# Side-chain swaps in a nanobody designed against FlbD

Target, flagellar protein FlbD from the Terrabacteria group: MIELKRLNGEIYYLNPLLIETVEARPDVVITLITGKKLVVANTLDEVLAAFQSAMRLFTPTQVAWEVFKNTRHES

Starting nanobody: QVQLVESGGGLVQPGRSLRLSCAASGYGTIFIHMAWYRQAPGKQRELVASIILFGPTEYADSVKGRFTISRDNGKNTVYLQMNSLKPEDTAVYYCNVALKKYWGQGTQVTVSS

Backbone model:
């Protein structure tokens, strides 16, 4: 989940896998895979950083499989 | 308004490599999902590889270990490195962004002796 702020100051959480596009013109607009658009108060850099951090939660699954195929490791 | 331009296709012998590129145009738009599809004559278009911004990649079983999808961070450019090409890989390859929403014109890849 990523934390976003609406223009009115409300906080809400979004599943990053639902995001289709992110635009900055001049407000940051997130378009969901459903076609719904969300205008957020966050900067583009803030949205991308939050998205990158959230993707690390999915990346361990992919990276772990590649590592397990080539080496054994203790986590 | 979204334009996709593929390049890098061609005619090659089996066992050789090709690298496909696709640039998606957009004014400040960042696409989360990018993919490569292919369509052989008389067949349905099939997913070859997909990539999520900062996230995982996925591959069709028939290309795992031979093809690698990659993208430039913060840009809408996606690549497909195709190694150990086989005649079965012959198809028109299509760049896709936004989960089947926007498509390029396609680039022909032919693998033949």
């Amino acid at each position: 989940m990523i934390e976003l702020k609406r223009l009115n100051g409300e906080i809400y959480y979004l599943n990053p896998l639902l995001i289709e596009t992110v635009e900055a013109r001049p407000d940051v607009v997130i378009t969901l895979i459903t076609g719904k658009k969300l205008v957020v108060a966050n900067t583009l850099d803030e949205v991308l950083a939050a998205f990158q951090s959230a993707m690390r939660l999915f990346t361990p699954t992919q990276v772990a499989w590649e590592v397990f195929k080539n080496t054994r490791h203790e986590s | 308004q979204v334009q996709l331009v593929e390049s890098g296709g061609g005619l090659v012998q089996p066992g050789r490599s090709l690298r496909l590129s696709c640039a998606a145009s957009g004014y400040g738009t960042i696409f989360i999902h990018m993919a490569w599809y292919r369509q052989a004559p008389g067949k349905q278009r099939e997913l070859v590889a997909s990539i999520i911004l900062f996230g995982p990649t996925e591959y069709a079983d028939s290309v795992k270990g031979r093809f690698t999808i990659s993208r430039d961070n913060g840009k809408n450019t996606v690549y497909l490195q195709m190694n150990s090409l086989k005649p079965e890989d012959t198809a028109v390859y299509y760049c896709n962004v936004a989960l089947k929403k926007y498509w390029g014109q396609g680039t022909q890849v032919t693998v033949s002796s």

The starting binder lay against a short target strand, Glu20 to Glu23, and the helical surface beside it. In CDR1, binder Ile30 and Ile32 formed backbone hydrogen bonds with target Val22 and Glu20, while their side chains met target Leu44 and Leu48, and Ile19 and Phe51, respectively. In CDR2, Leu53 and Phe54 also rested against target Phe51, and CDR3 Lys101 formed a salt bridge with target Glu20.

All structures and binding outcomes here were computed, and none was measured. Each step applied swaps to the reference, meaning the best binder up to that point. Residues are numbered sequentially along each chain, without an antibody numbering scheme.

## 1. Pro56Glu

The binder carrying Pro56Glu was predicted to underperform the reference. Neither side chain at this CDR2 position held a steady contact with the target, so the contacts did not explain the loss. Proline may have helped by restraining the loop, and it was retained.

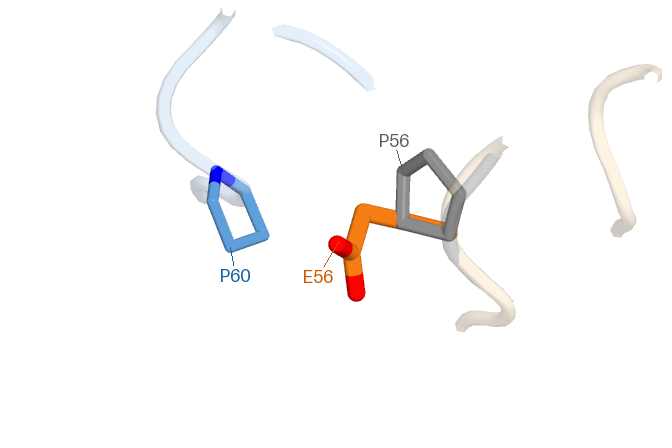
Pro56Glu near target Pro60, with the old binder laid onto the new pose, the old side chain gray, the new one orange and target residues blue. Each close-up shows one of several predicted models, with close polar atoms joined by dashes; the discussion ignores those that don't recur across predictions.

## 2. Phe31Trp

With Phe31Trp, affinity for the target was expected to stay about the same. Phenylalanine at this CDR1 position lay against target Thr21, and the larger indole also reached Glu20. The wider coverage of the strand brought no clear benefit, and the reference was unchanged.

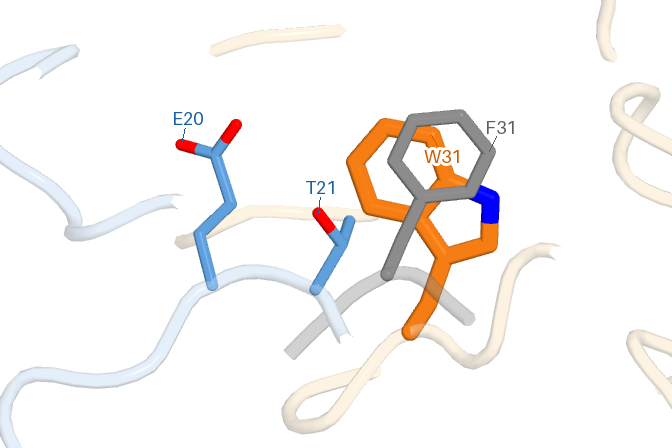
Phe31Trp with target Glu20 and Thr21.

## 3. His33Phe and Glu58Arg

Predicted binding with His33Phe and Glu58Arg improved. In CDR1, histidine had only grazed target Leu17 and Ile19, whereas phenylalanine settled against Val67 and Phe68 on a target helix. In CDR2, Glu58 had lacked a steady partner, but arginine reached target Phe68. Binder Ile52 also gained contact with target Val67, while Thr29 lost its packing against target Glu23.

Covering this hydrophobic patch plausibly drove the gain, although the shares of the two swaps could not be separated. Both were carried forward.

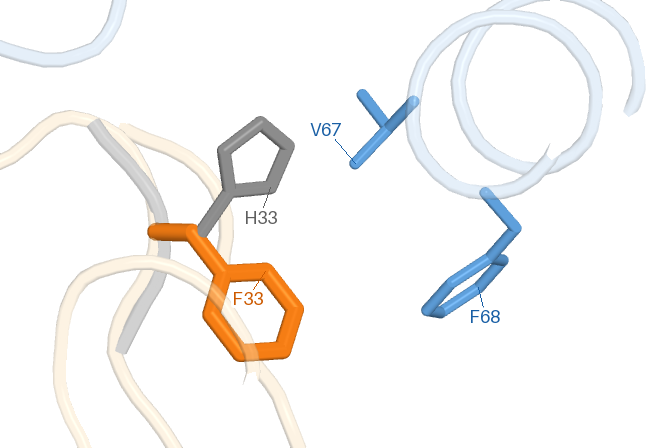
His33Phe with target Val67 and Phe68, the old binder laid onto the new pose.

## 4. Ile32Leu and Phe33Arg

The binder carrying Ile32Leu and Phe33Arg fell far short of the reference in predicted binding. Leucine preserved the contacts of isoleucine and added target Thr21. Arginine left target Val67 and Phe68, instead forming a salt bridge with Glu20 and hydrogen bonds to the backbone of Leu17 and Ile19. The pose shifted: binder Ala98 gained a backbone hydrogen bond to target Glu20, but Lys101 lost its salt bridge and Ile52 left target Val63.

The new polar bonds apparently could not offset the lost packing and displaced lysine. Neither swap was kept.

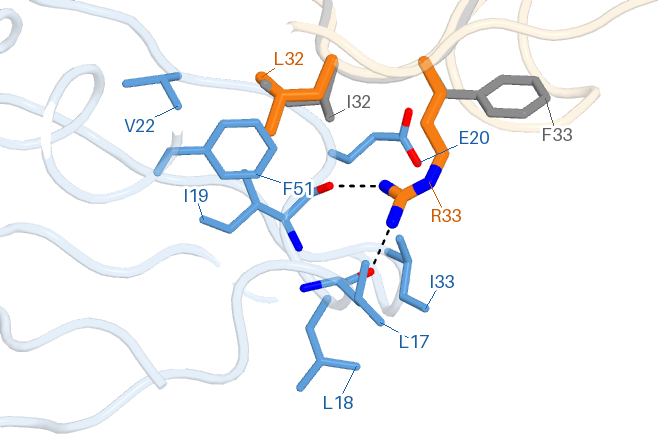
Ile32Leu and Phe33Arg with target Leu17, Ile19, Glu20 and Phe51, the old binder laid onto the new pose.

## 5. Ile30Val and Pro56Glu

With Ile30Val and Pro56Glu, affinity was expected to decrease. Valine maintained the backbone bond to target Val22 and the contact with Leu48 but, being shorter, no longer reached Leu44. Binder Pro56 had by now come to rest against target Pro60 and Val63, whereas glutamate only skimmed the stretch from Thr59 to Gln62. Either loss of nonpolar contact could have mattered, and both swaps were discarded.

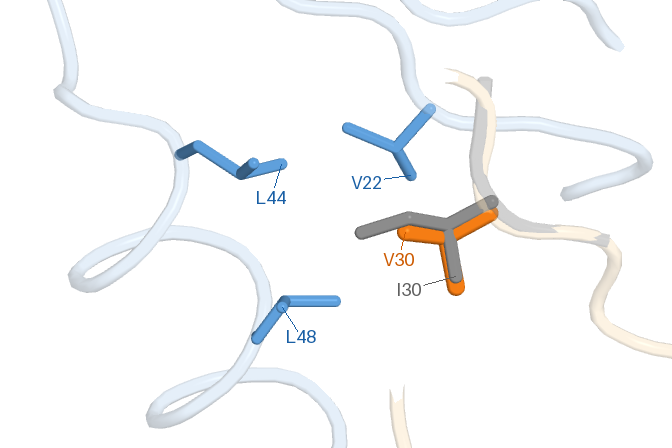
Ile30Val with target Val22, Leu44 and Leu48.

## 6. Phe33His and Lys100Gly

Predicted binding with Phe33His and Lys100Gly worsened. The restored histidine gave up target Val67 and Phe68 for faint contact with Leu17 and Ile19. In CDR3, glycine removed a side chain that had lain against target Glu74. Binder Thr29 regained target Glu23, and Ile52 lost target Val63. The result was consistent with a preference for phenylalanine at position 33, though the glycine may have contributed. The reference stood.

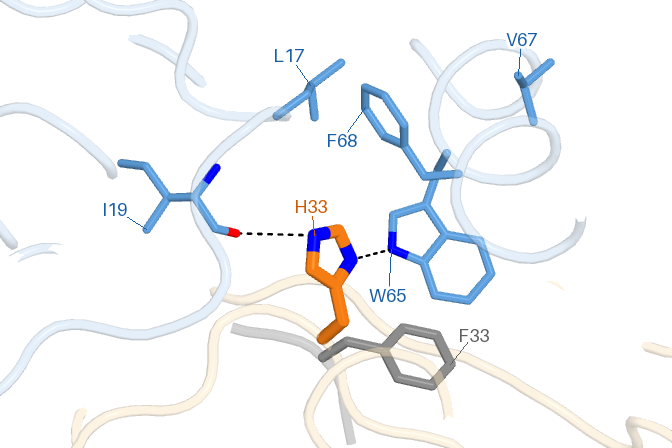
Phe33His with target Leu17, Ile19, Val67 and Phe68.

## 7. Ile30Tyr and Ala98Arg

The binder carrying Ile30Tyr and Ala98Arg was predicted to bind less well than the reference. Tyrosine retained the backbone bond to target Val22 and the contacts with Leu44 and Leu48. In CDR3, alanine had sat against target Glu20, while arginine brushed that residue and its surroundings without forming a steady salt bridge. A long, charged side chain may have fitted poorly there, but a cost from tyrosine could not be excluded. Both were dropped.

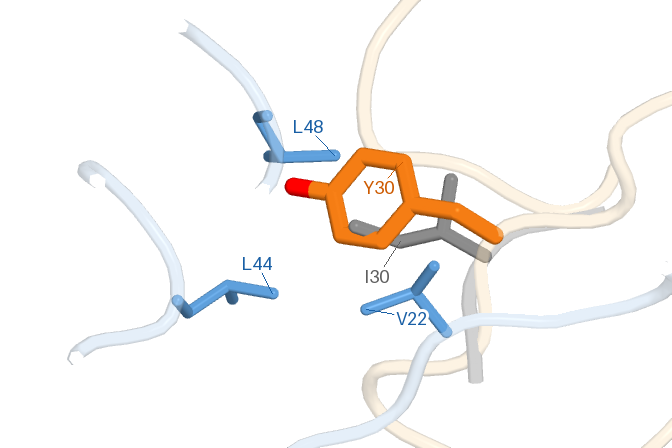
Ile30Tyr with target Val22, Leu44 and Leu48.

## 8. Ile32Tyr and Phe54Gln

With Ile32Tyr and Phe54Gln, affinity was expected to fall sharply. The complex could not be modelled reliably, so no new contacts could be assigned. Binder Ile32 had nestled among target Ile19, Glu20 and Phe51, and Phe54 had covered target Leu48, Phe51 and Gln52. A bulky ring at the first position and a polar amide at the second may have disrupted the cluster around Phe51 from both sides. Neither was adopted.

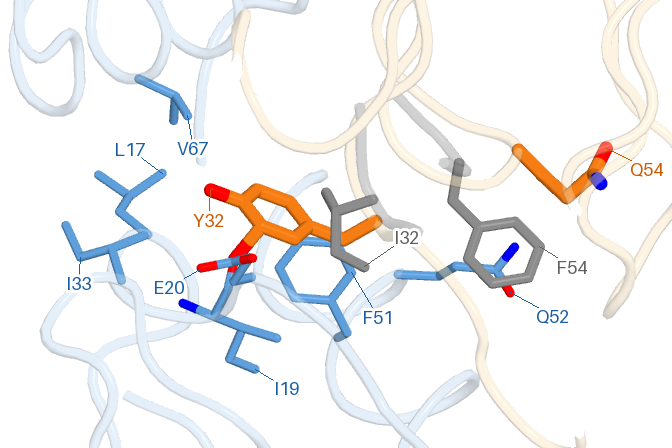
Ile32Tyr and Phe54Gln with target Ile19, Glu20, Phe51 and Gln52.

## 9. Gly55Phe

Predicted binding with Gly55Phe improved. Glycine at this CDR2 position had made only marginal contact with target Met55, while the phenyl ring engaged target Met55, Phe58, Pro60 and Val63. In exchange, binder Ile52 lost target Val63 and Val67, and Pro56 lost target Pro60. One large side chain seemed to fill this hydrophobic patch better than its neighbours had. The gain belonged to this swap alone, which entered the reference.

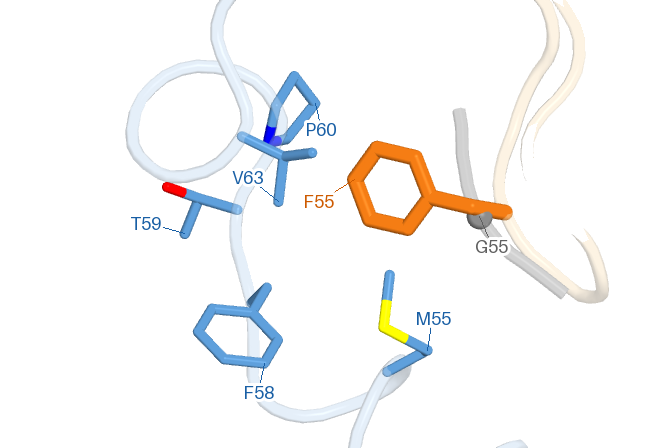
Gly55Phe with target Met55, Phe58, Pro60 and Val63.

## 10. Phe31Met and Ile52Leu

The binder carrying Phe31Met and Ile52Leu was predicted to underperform the reference by a wide margin. Methionine touched target Thr21 as phenylalanine had. In CDR2, leucine made firmer contact with target Met55 than isoleucine had, and binder Phe33 gained contact with target Phe68. These contacts did not account for the drop. The loss of a flat ring at position 31 or of β-branching at position 52 were possible causes, and both swaps were set aside.

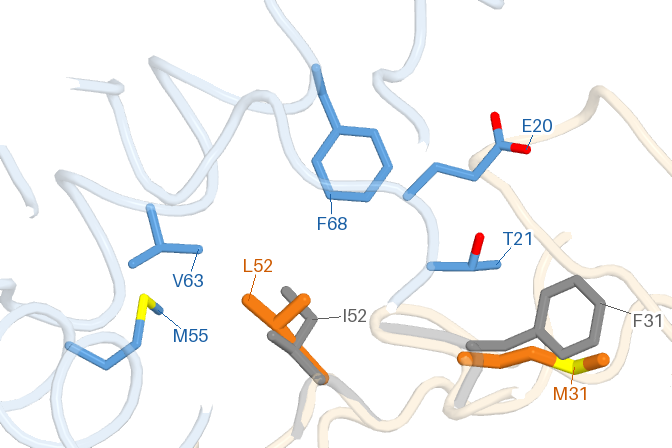
Ile52Leu and Phe31Met with target Glu20, Thr21, Met55 and Val63.

## 11. Phe31Tyr and Lys101Arg

With Phe31Tyr and Lys101Arg, affinity was expected to remain roughly level. Tyrosine preserved the contact with target Thr21. Arginine kept the salt bridge to target Glu20 and also lay against target Ile33, hydrogen bonding to its backbone, while binder Lys100 reached target Thr71. Conserving the ring and the positive charge appeared sufficient, and the extra contacts gave no clear advantage. The reference was retained.

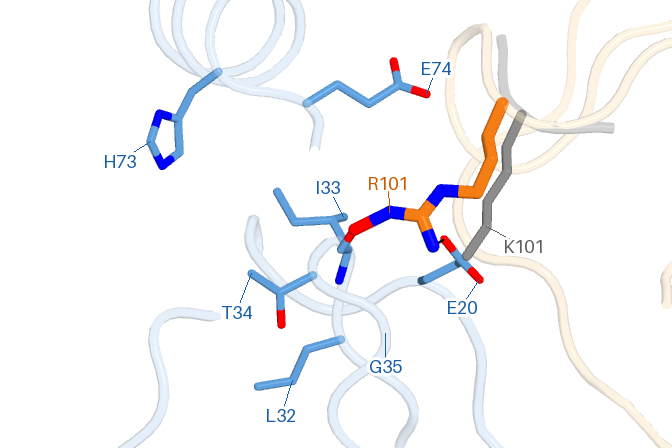
Lys101Arg with target Glu20 and Ile33.

## 12. Tyr27Phe and Tyr102Ala

Predicted binding with Tyr27Phe and Tyr102Ala worsened. Tyr27 in CDR1 had made a backbone hydrogen bond to target Arg25, and Tyr102 in CDR3 had lightly touched target Glu20. Neither replacement held a steady contact. The lost bond, or weaker support for CDR3, may have been responsible, and both tyrosines stayed.

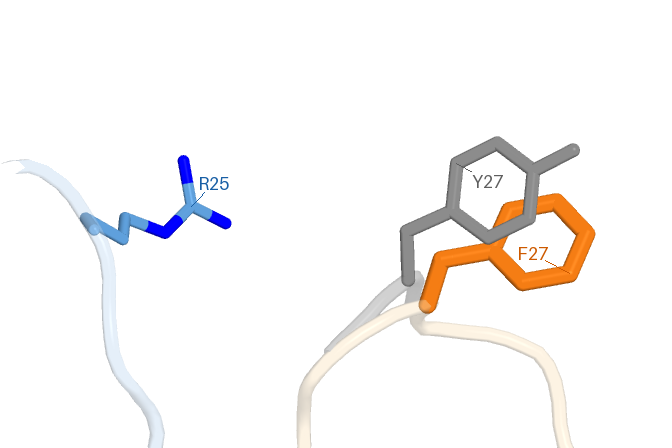
Tyr27Phe with target Arg25.

## 13. Leu99Ile and Lys101Ser

The binder carrying Leu99Ile and Lys101Ser trailed the reference in predicted binding. Leucine had leaned on target Phe68, whereas isoleucine only grazed target Ile33. Serine, short and uncharged, lost the salt bridge to target Glu20. CDR3 thus surrendered both a hydrophobic contact and a charge pair, either of which could explain the decline. The swaps were not kept.

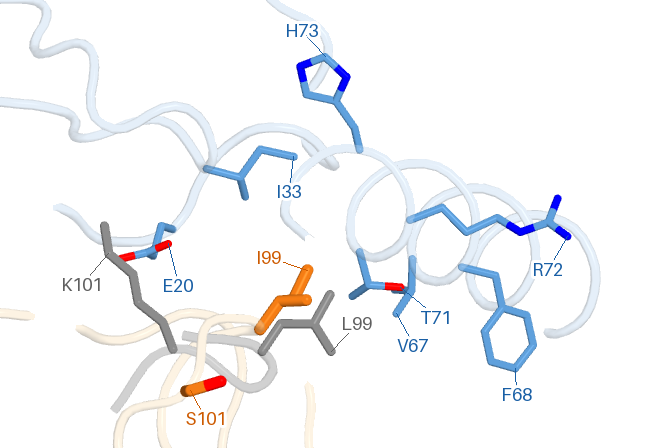
Leu99Ile and Lys101Ser with target Glu20, Ile33 and Phe68.

## 14. Phe54Tyr

With Phe54Tyr, affinity was expected to change little. Both rings covered target Leu48, Phe51 and Gln52, suggesting that the aromatic face did the work and the added hydroxyl was simply tolerated. Phenylalanine remained in the reference.

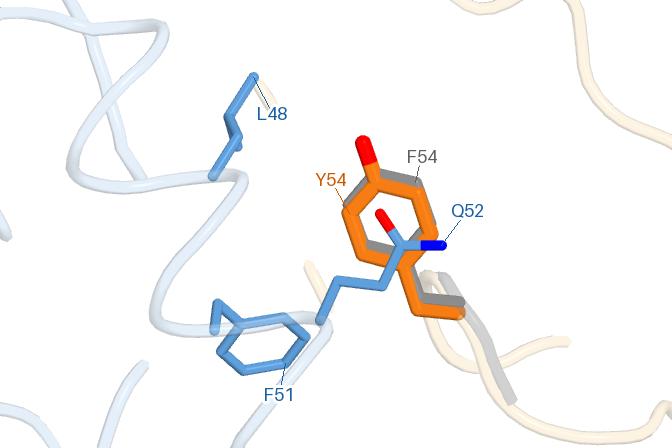
Phe54Tyr with target Leu48, Phe51 and Gln52.

## 15. Phe31Trp and Leu99Pro

Predicted binding with Phe31Trp and Leu99Pro improved. Tryptophan again added target Glu20 to the contact with Thr21. Proline met target Val67, where leucine had met Phe68. Binder Phe33 firmed up against both of those residues, and Lys100 reached target Thr71.

Proline may have set CDR3 in a shape that seated its neighbours better. The neutral result for tryptophan in step 2 pointed that way, but came from an earlier reference and did not settle the credit. Both swaps were carried forward.

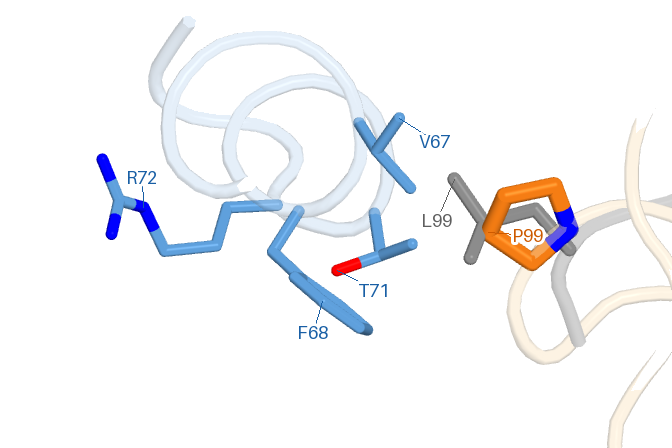
Leu99Pro with target Val67, Phe68 and Thr71.

## 16. Trp31Tyr and Phe55Gly

The binder carrying Trp31Tyr and Phe55Gly was predicted to bind far less well than the reference. Tyrosine kept target Thr21 but lost Glu20. Glycine vacated the patch formed by target Met55, Phe58, Pro60 and Val63, leaving only a trace of contact with Met55. The pose shifted, parting binder Phe33 from target Phe68 and Pro99 from target Val67. Given steps 9 and 11, removal of the ring at position 55 was the likelier cause. Neither swap was kept.

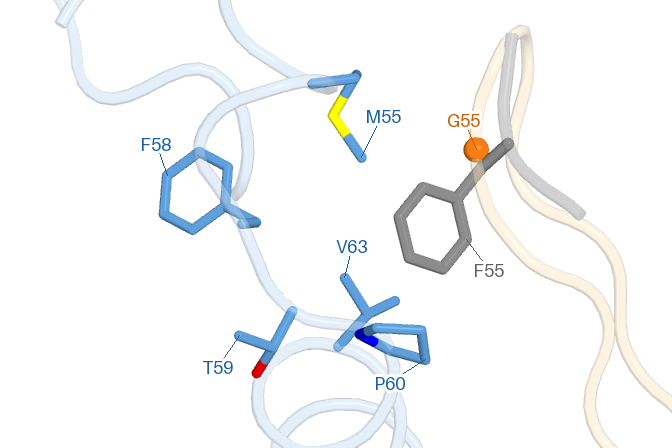
Phe55Gly with target Met55, Phe58, Pro60 and Val63.

## The final design and the target's preferences

The best design came from step 15 and carried Phe31Trp, His33Phe, Gly55Phe, Glu58Arg and Leu99Pro. It was predicted to bind far better than the starting nanobody, with a confidently modelled interface.

Final nanobody: QVQLVESGGGLVQPGRSLRLSCAASGYGTIWIFMAWYRQAPGKQRELVASIILFFPTRYADSVKGRFTISRDNGKNTVYLQMNSLKPEDTAVYYCNVAPKKYWGQGTQVTVSS

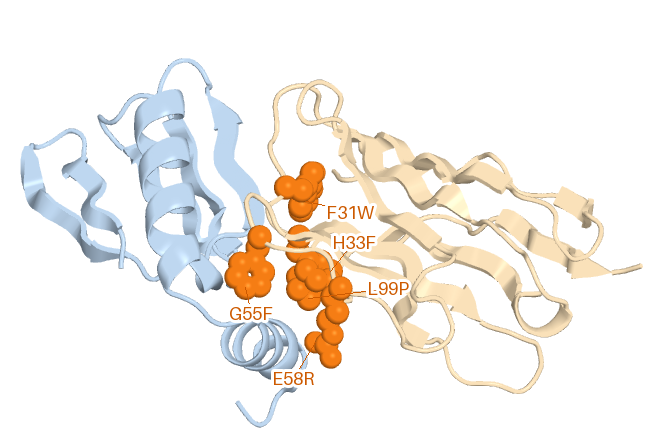
The whole final complex, with the target pale blue, the binder pale orange and side chains that differ from the start as orange spheres.

The predictions favored a binder that paired its CDR1 backbone with the target strand and covered the adjoining helices with hydrophobic side chains. Isoleucines at binder positions 30 and 32 anchored that pairing, and an aromatic ring at 31 suited target Thr21. Leu53 and either phenylalanine or tyrosine at 54 covered target Phe51. Phenylalanine at 55, the best-isolated gain, filled the patch between target Met55 and Val63. Phenylalanine at 33 and proline at 99 suited the surface around target Val67 and Phe68, while lysine or arginine at 101 complemented target Glu20. Arg58 made no steady contact in the final model, so its value remained uncertain.

The predictions disfavored glycine at binder position 55 and glutamate at 56. On the weaker evidence of paired swaps, they also argued against polar side chains at 33 or 54, added bulk at 32 or 98, loss of the charge at 101, methionine at 31 combined with leucine at 52, and replacing both Tyr27 and Tyr102. Overall, they favored filling the target's nonpolar patches while preserving the strand pairing and the Glu20 salt bridge.